A minibinder against a Bacillales transcriptional repressor

Target, a transcriptional repressor from Bacillales: MSQSEVKKDMLGAMRTKGWRITDQRKELARLFSNKDYLTPMNVYEEMSKKFANISFNTVYRNLNRLLDIGVLEQFHFPDGVKFKMCHLSSHHHHAICLECKKTIPLEFCPMDITPSLPKTFKVDSHHFEIYGYCKDCRS

Starting binder: SEMRLRGYPERRGDDVYLIVYEADTGETVLTLKLERDENGNYVLRPVEAEKGFIKVISRFILTPVQ

This is the structural model for those sequences.
Amino acid sequence: MSQSEVKKDMLGAMRTKGWRITDQRKELARLFSNKDYLTPMNVYEEMSKKFANISFNTVYRNLNRLLDIGVLEQFHFPDGVKFKMCHLSSHHHHAICLECKKTIPLEFCPMDITPSLPKTFKVDSHHFEIYGYCKDCRS
Amino acid sequence: SEMRLRGYPERRGDDVYLIVYEADTGETVLTLKLERDENGNYVLRPVEAEKGFIKVISRFILTPVQ
């Protein structure tokens, strides 16, 4: 998908959740449209160029809100937490190589364990990532 | 060469596991146990893993059914 198409999909997902599309939300969609991993500090630095007096806490809160509605995914690398655009057409989970950073899509969904959860609750969202070394990077 | 990972749930007594295996060999590479964390969230924690699997991040956020 092109960056323009990715941006439109991200904005569409926000609208589906009833969110108003503010200028800050448009800029967040643009930053993630190239599918790169971004740290909260990376995002803060870029947002500060466009929005005077935006705080780091505001940026971080926005990232978590986008995570909660499934627009972003969160990854825990050894050098810190990073965020990336989520493909909303499929609930992909990945194994990530800590050396080469290759992502391997999982051919299963961890939600298959949900029948074992209390029936007085539903799963609103979930996070699941596997970290290790691919065959090429193992010694 | 790309690794292909499949998985399935497995009940062992009162415990629930998620078994992860390599599709091409059928070998189990990671076994995860369903547990509760300190905040009451459900997590899948590794209890057996081949050397190449360093950690798993998991969390299921629950909302009460009305």

Every structure and binding outcome described here was predicted by computation rather than measured.

1. Predicted binding deteriorated after Leu32Phe + Val65Thr. The binder's Phe32 kept leucine's contact with target Phe128 and added Ile130. Val65, however, had rested against target Thr120, Phe121 and Lys122 and made a backbone hydrogen bond to Thr120, whereas threonine only grazed Lys122. Binder Ile54 also lost its backbone bond to target Tyr131. Either swap could have been responsible.

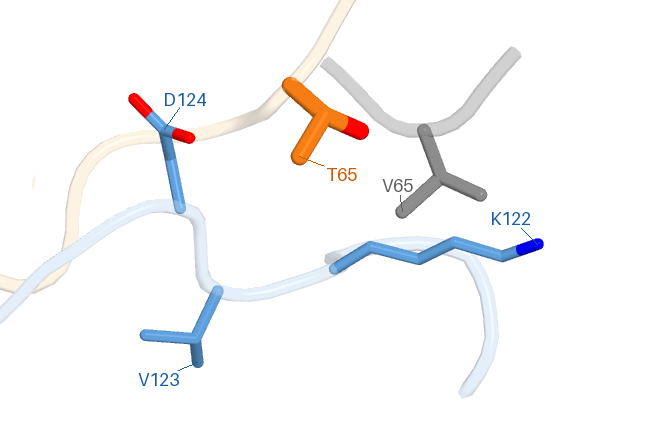
Val65Thr near target Lys122, Val123 and Asp124, with the old binder overlaid on the new pose (old side chain gray, new orange, target residues blue). Each close-up shows one of several predicted models, with close polar atoms joined by dashes; the text follows the consensus of the predictions, so the two can differ.

2. Met3Gln + Val16Asn produced no appreciable change in predicted binding. Both new amides preserved the old packing and added hydrogen bonds, Gln3 to the backbone of target Lys135 and Asn16 to target Ser116. The salt bridge from binder Glu22 to target Lys135 disappeared, perhaps offsetting these gains. The starting binder remained the working design.

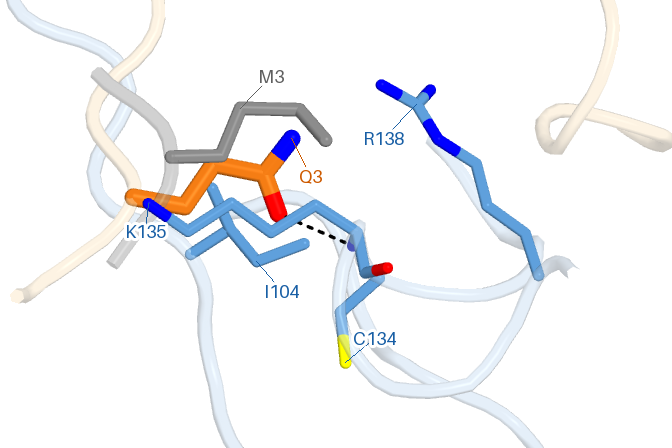
Met3Gln with target Ile104, Cys134, Lys135 and Arg138.

3. According to the structural model, Val20Thr + Leu44Tyr decreased binding. The new side chains still met target Phe108 and Phe128, respectively, and Tyr44 gained a hydrogen bond to target Thr114, but binder Leu34 parted from target Ile113. Placing hydroxyl groups against a largely nonpolar surface may have cost more than the new bond repaid.

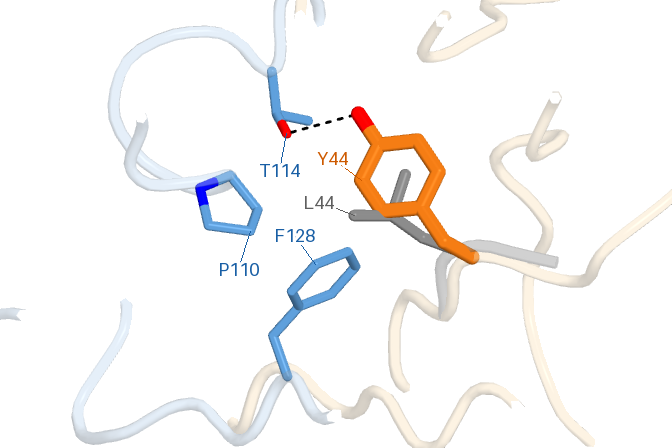
Leu44Tyr with target Pro110, Thr114 and Phe128.

4. The Lys55Tyr variant was expected to be better able to bind the target. Lysine had lain against target Tyr131 and bonded to its backbone. Tyrosine kept both interactions, extended the packing to target Pro78 and Leu98, and hydrogen-bonded to the backbone of target His76. A rigid ring with a polar tip apparently suited this nonpolar patch with exposed backbone at its edge. The variant became the working design.

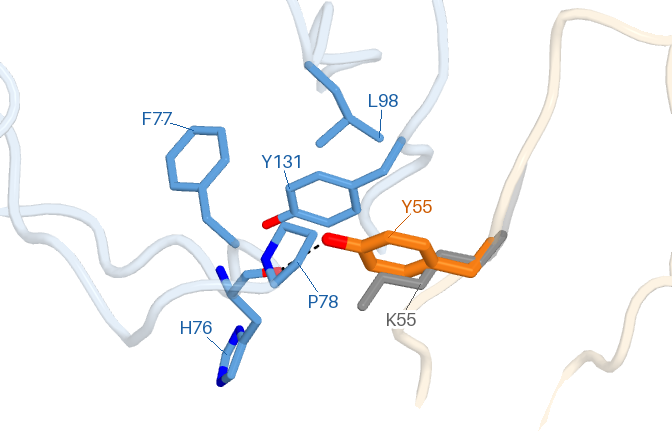
Lys55Tyr with target His76, Phe77, Pro78, Leu98 and Tyr131.

5. Modelled binding declined after Leu5Ala + Phe53Tyr. Alanine retained the backbone hydrogen bond to target Glu107 but lost leucine's packing against target Leu106, while Tyr53 met target Ile130 as phenylalanine had. Binder Ile54 and Tyr55 both left target Leu98. The shortened side chain at position 5 was a plausible cause, though it was not tested alone.

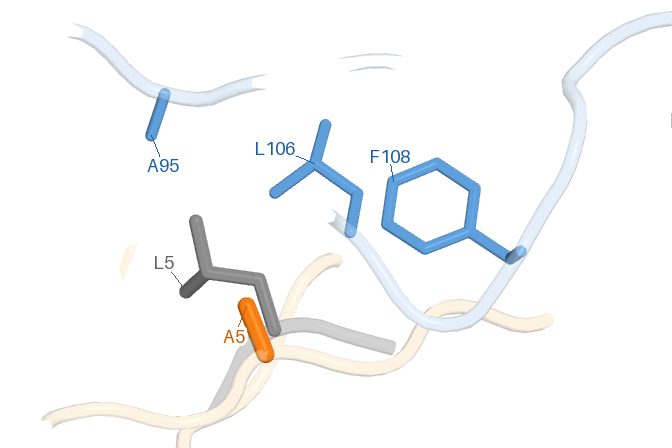
Leu5Ala with target Ala95, Leu106 and Phe108.

6. Ile61Lys gave no real change in computed binding and was not retained. Either residue hydrogen-bonded through its backbone to target Asp124 and Ser125. Pairing between strands depends on main-chain atoms, which probably explains why so different a side chain was tolerated.

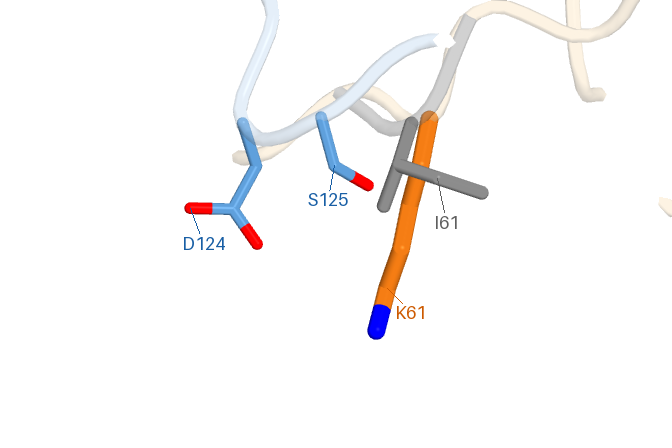
Ile61Lys with target Asp124 and Ser125.

7. In the model, Ser1Trp weakened binding. Serine had scarcely reached target Lys135, whereas tryptophan lay against target Ile104 and Cys134, and binder Lys51 gained a hydrogen bond to target Arg138. The contacts did not explain the decline, a reminder that added contact need not be favorable.

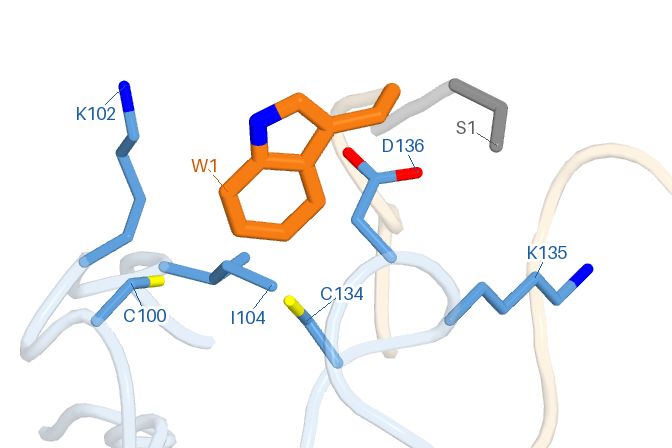
Ser1Trp with target Cys100, Lys102, Ile104, Cys134, Lys135 and Asp136.

8. The Val56Ile + Ser58Val variant was predicted to be far less able to bind. Both original residues had packed against target Phe128 from the binder's fifth strand, which paired with the target's own strand. After the swaps, the complex could not be modelled reliably. Enlarging both side chains may have crowded a close fit, but no dependable structure was available to confirm this.

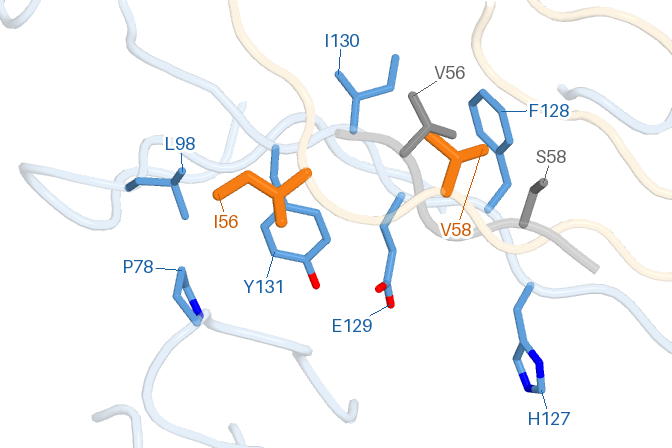
Val56Ile + Ser58Val laid onto the earlier pose, with target residues including His127, Phe128, Glu129, Ile130 and Tyr131.

9. Predicted binding remained comparable after Leu18Trp + Thr63Lys. Trp18 kept target Phe108 and Pro110 but exchanged leucine's contacts with Ile113 and Phe128 for one with Asp112. Lys63 replaced threonine's hydrogen bond to target Asp124 with a salt bridge. These trades brought no evident net benefit, and neither swap was kept.

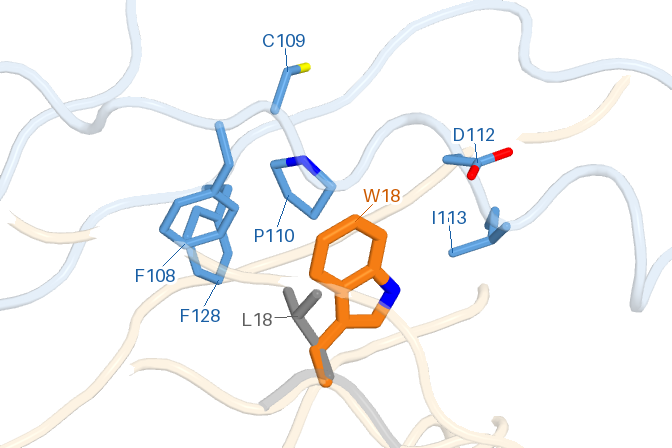
Leu18Trp with target Phe108, Cys109, Pro110, Asp112, Ile113 and Phe128.

10. Leu32Tyr gave a much worse binder by prediction. Tyrosine still touched target Phe128, but binder residues Leu18, Leu44 and Phe53 lost target Pro110, Ile113 and Ile130, respectively. The larger ring probably disturbed the surrounding nonpolar packing, and its hydroxyl found no hydrogen-bonding partner on the target. The milder setback in variant 1, which carried phenylalanine here, was consistent with this reading.

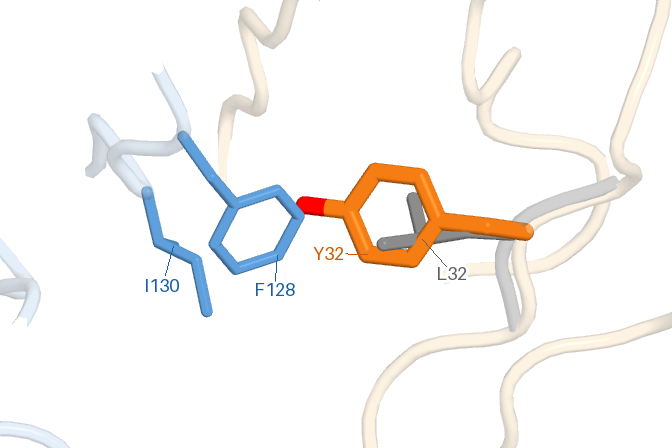
Leu32Tyr with target Phe128 and Ile130.

11. The structural model indicated that Glu2Asp + Ile54Pro reduced binding. Asp2 formed a salt bridge with target Lys102, which glutamate had only brushed. Pro54 kept target Tyr133 but lost isoleucine's packing on Leu98 and Gly132 and its backbone bond to Tyr131. Proline lacks an amide hydrogen and fits poorly in strands, so disrupted pairing was the likelier cause.

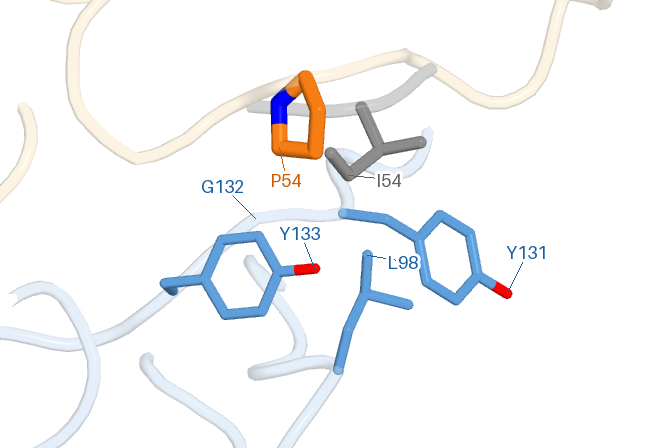
Ile54Pro with target Leu98, Tyr131, Gly132 and Tyr133, the old binder overlaid on the new pose.

12. The Leu44Gln + Gly52Trp variant was expected to bind less well. Trp52 preserved glycine's backbone bond to target Tyr133 and added packing on Arg138. Gln44 made only glancing contacts where leucine had sat against target Ile113 and Phe128. As in variant 3, a polar group at position 44 accompanied a decline, although a second swap clouded the interpretation each time.

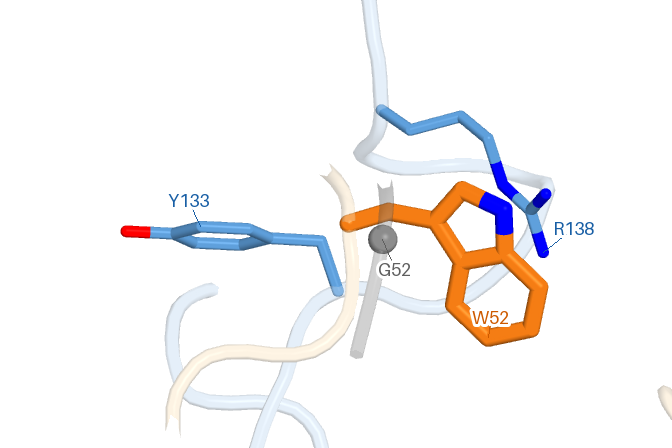
Gly52Trp with target Tyr133 and Arg138.

13. Computed binding deteriorated after Tyr55Arg + Arg59Thr. Arg55 merely skimmed target Tyr131, giving up tyrosine's packing and hydrogen bonds, and Thr59 lost arginine's backbone bond to target His127. Binder Gly52 and Ile54 also lost backbone bonds to the target. The paired strand seemed to have loosened, in keeping with the value of tyrosine seen in variant 4.

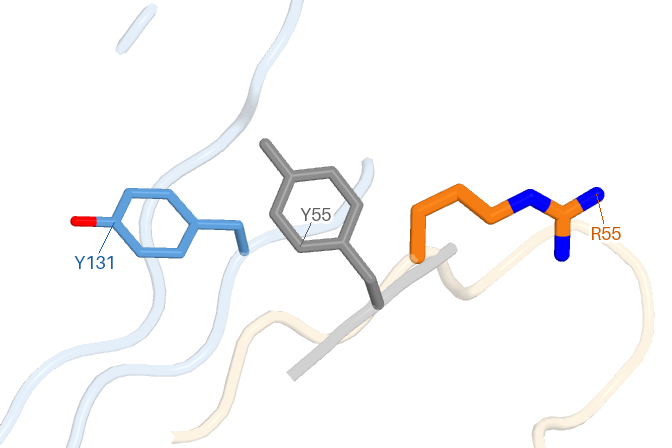
Tyr55Arg with target Tyr131, the old binder overlaid on the new pose.

14. Ile57Lys + Leu62Ser yielded a better predicted binder. Lys57 kept the contact with target His76 and the backbone bond to Glu129, while trading Tyr131 for His127. Ser62 stayed against target Phe121, gave up Val123 and hydrogen-bonded to the backbone of Lys122. Binder Leu34 and Tyr42 gained target Leu117 and Phe121, respectively. The smaller serine may have let this region settle closer, but the swaps were not tested separately. Both entered the working design.

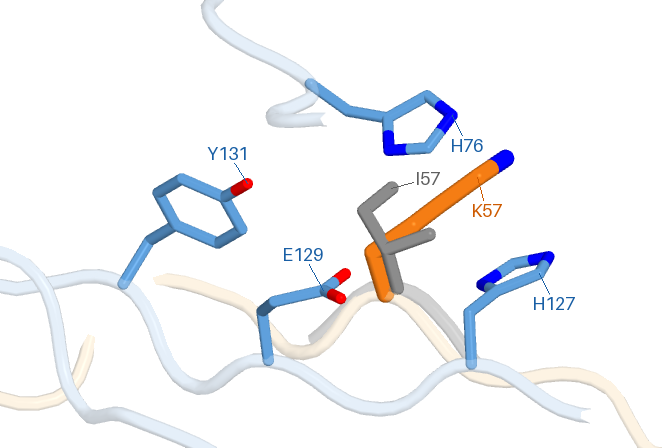
Ile57Lys with target His76, His127, Glu129 and Tyr131.

15. According to the model, Gly7Ala + Ile61Thr left binding essentially unaffected. Alanine's methyl group packed on target Phe108, which glycine had hardly touched, while binder Leu18 lost target Phe128. Thr61 maintained the backbone bonds to target Asp124 and Ser125, again suggesting that this side chain mattered little. The working design was unchanged.

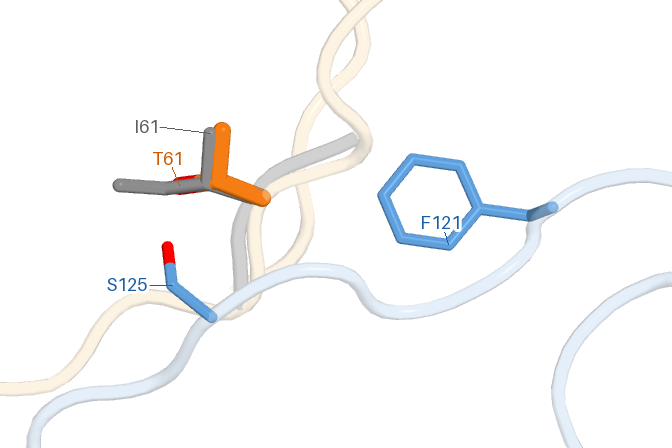
Ile61Thr with target Phe121 and Ser125.

16. The Phe60Asp + Ser62Asn variant was predicted to be much less able to bind. No trustworthy arrangement of the complex emerged. Phe60 had nestled among target Pro110, Met111, Ile113, Val123 and His126, and a small, charged aspartate would be a poor substitute in so nonpolar a pocket. This was the probable cause, though losing the contacts of Ser62 with target Phe121 and Lys122 could have contributed.

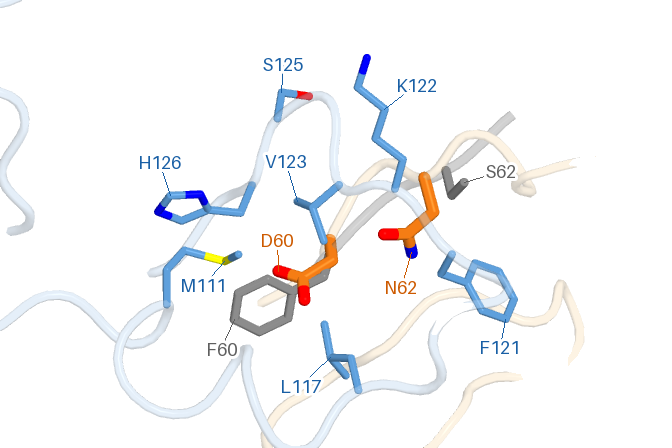
Phe60Asp + Ser62Asn with target residues including Met111, Phe121, Lys122, Val123 and His126.

17. Predicted binding improved after Leu18Phe + Glu50Ala. Phe18 retained target Phe108, Pro110 and Ile113 but not Phe128, and binder Leu44 regained target Ile113. Neither residue at position 50 touched the target consistently. Phenylalanine may have fitted better than leucine or the bulkier tryptophan of variant 9, but an indirect effect of removing the glutamate could not be excluded. Both swaps were kept.

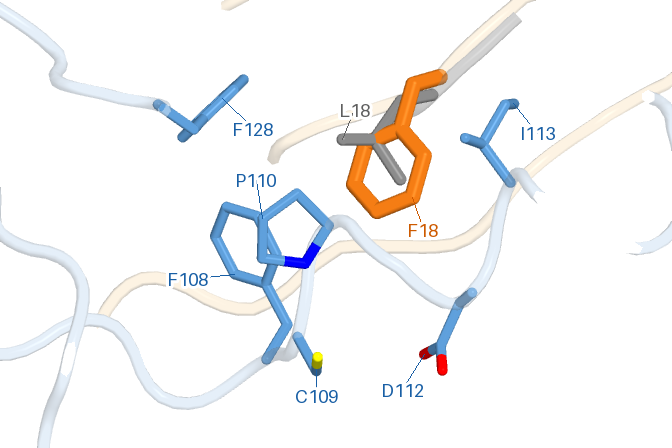
Leu18Phe with target Phe108, Cys109, Pro110, Asp112, Ile113 and Phe128.

The best design carried Leu18Phe + Glu50Ala + Lys55Tyr + Ile57Lys + Leu62Ser. It was predicted to bind far better than the starting binder, with a confidently modelled interface.

Final binder: SEMRLRGYPERRGDDVYFIVYEADTGETVLTLKLERDENGNYVLRPVEAAKGFIYVKSRFISTPVQ

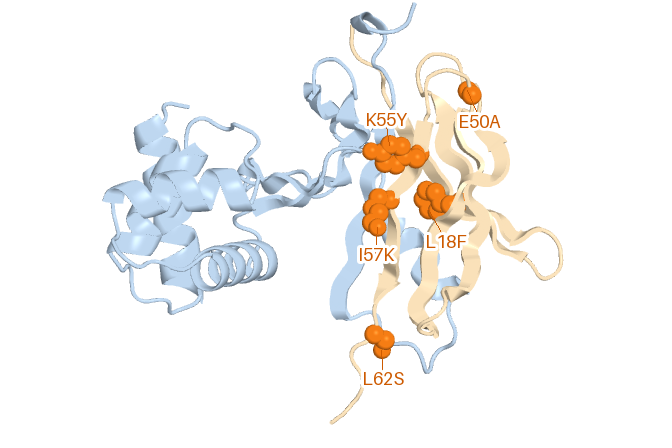
The final complex, with the target pale blue, the binder pale orange and side chains that differ from the start shown as orange spheres.

The predictions favored a binder whose residues 52 to 61 paired, backbone to backbone, with the target stretch from Asp124 to Tyr133. Along this segment they favored tyrosine at 55 against target Pro78, Leu98 and Tyr131, which was the only gain traced to a single swap. They also supported keeping isoleucine at 54, compact residues at 56 and 58, and phenylalanine in the pocket at 60. Position 61 tolerated varied side chains.

Beside the paired strand, the models favored nonpolar side chains of suitable size: phenylalanine at binder position 18 and leucine at 5, 32 and 44, covering target Leu106, Phe108, Pro110, Ile113 and Phe128. Lysine at 57 and serine at 62 were favored as a pair. The changes to avoid, by these predictions, were proline in the paired strand, extra bulk against target Phe128, and polar or charged groups in the nonpolar center. New hydrogen bonds, salt bridges or large side chains at the margins did not reliably improve predicted binding.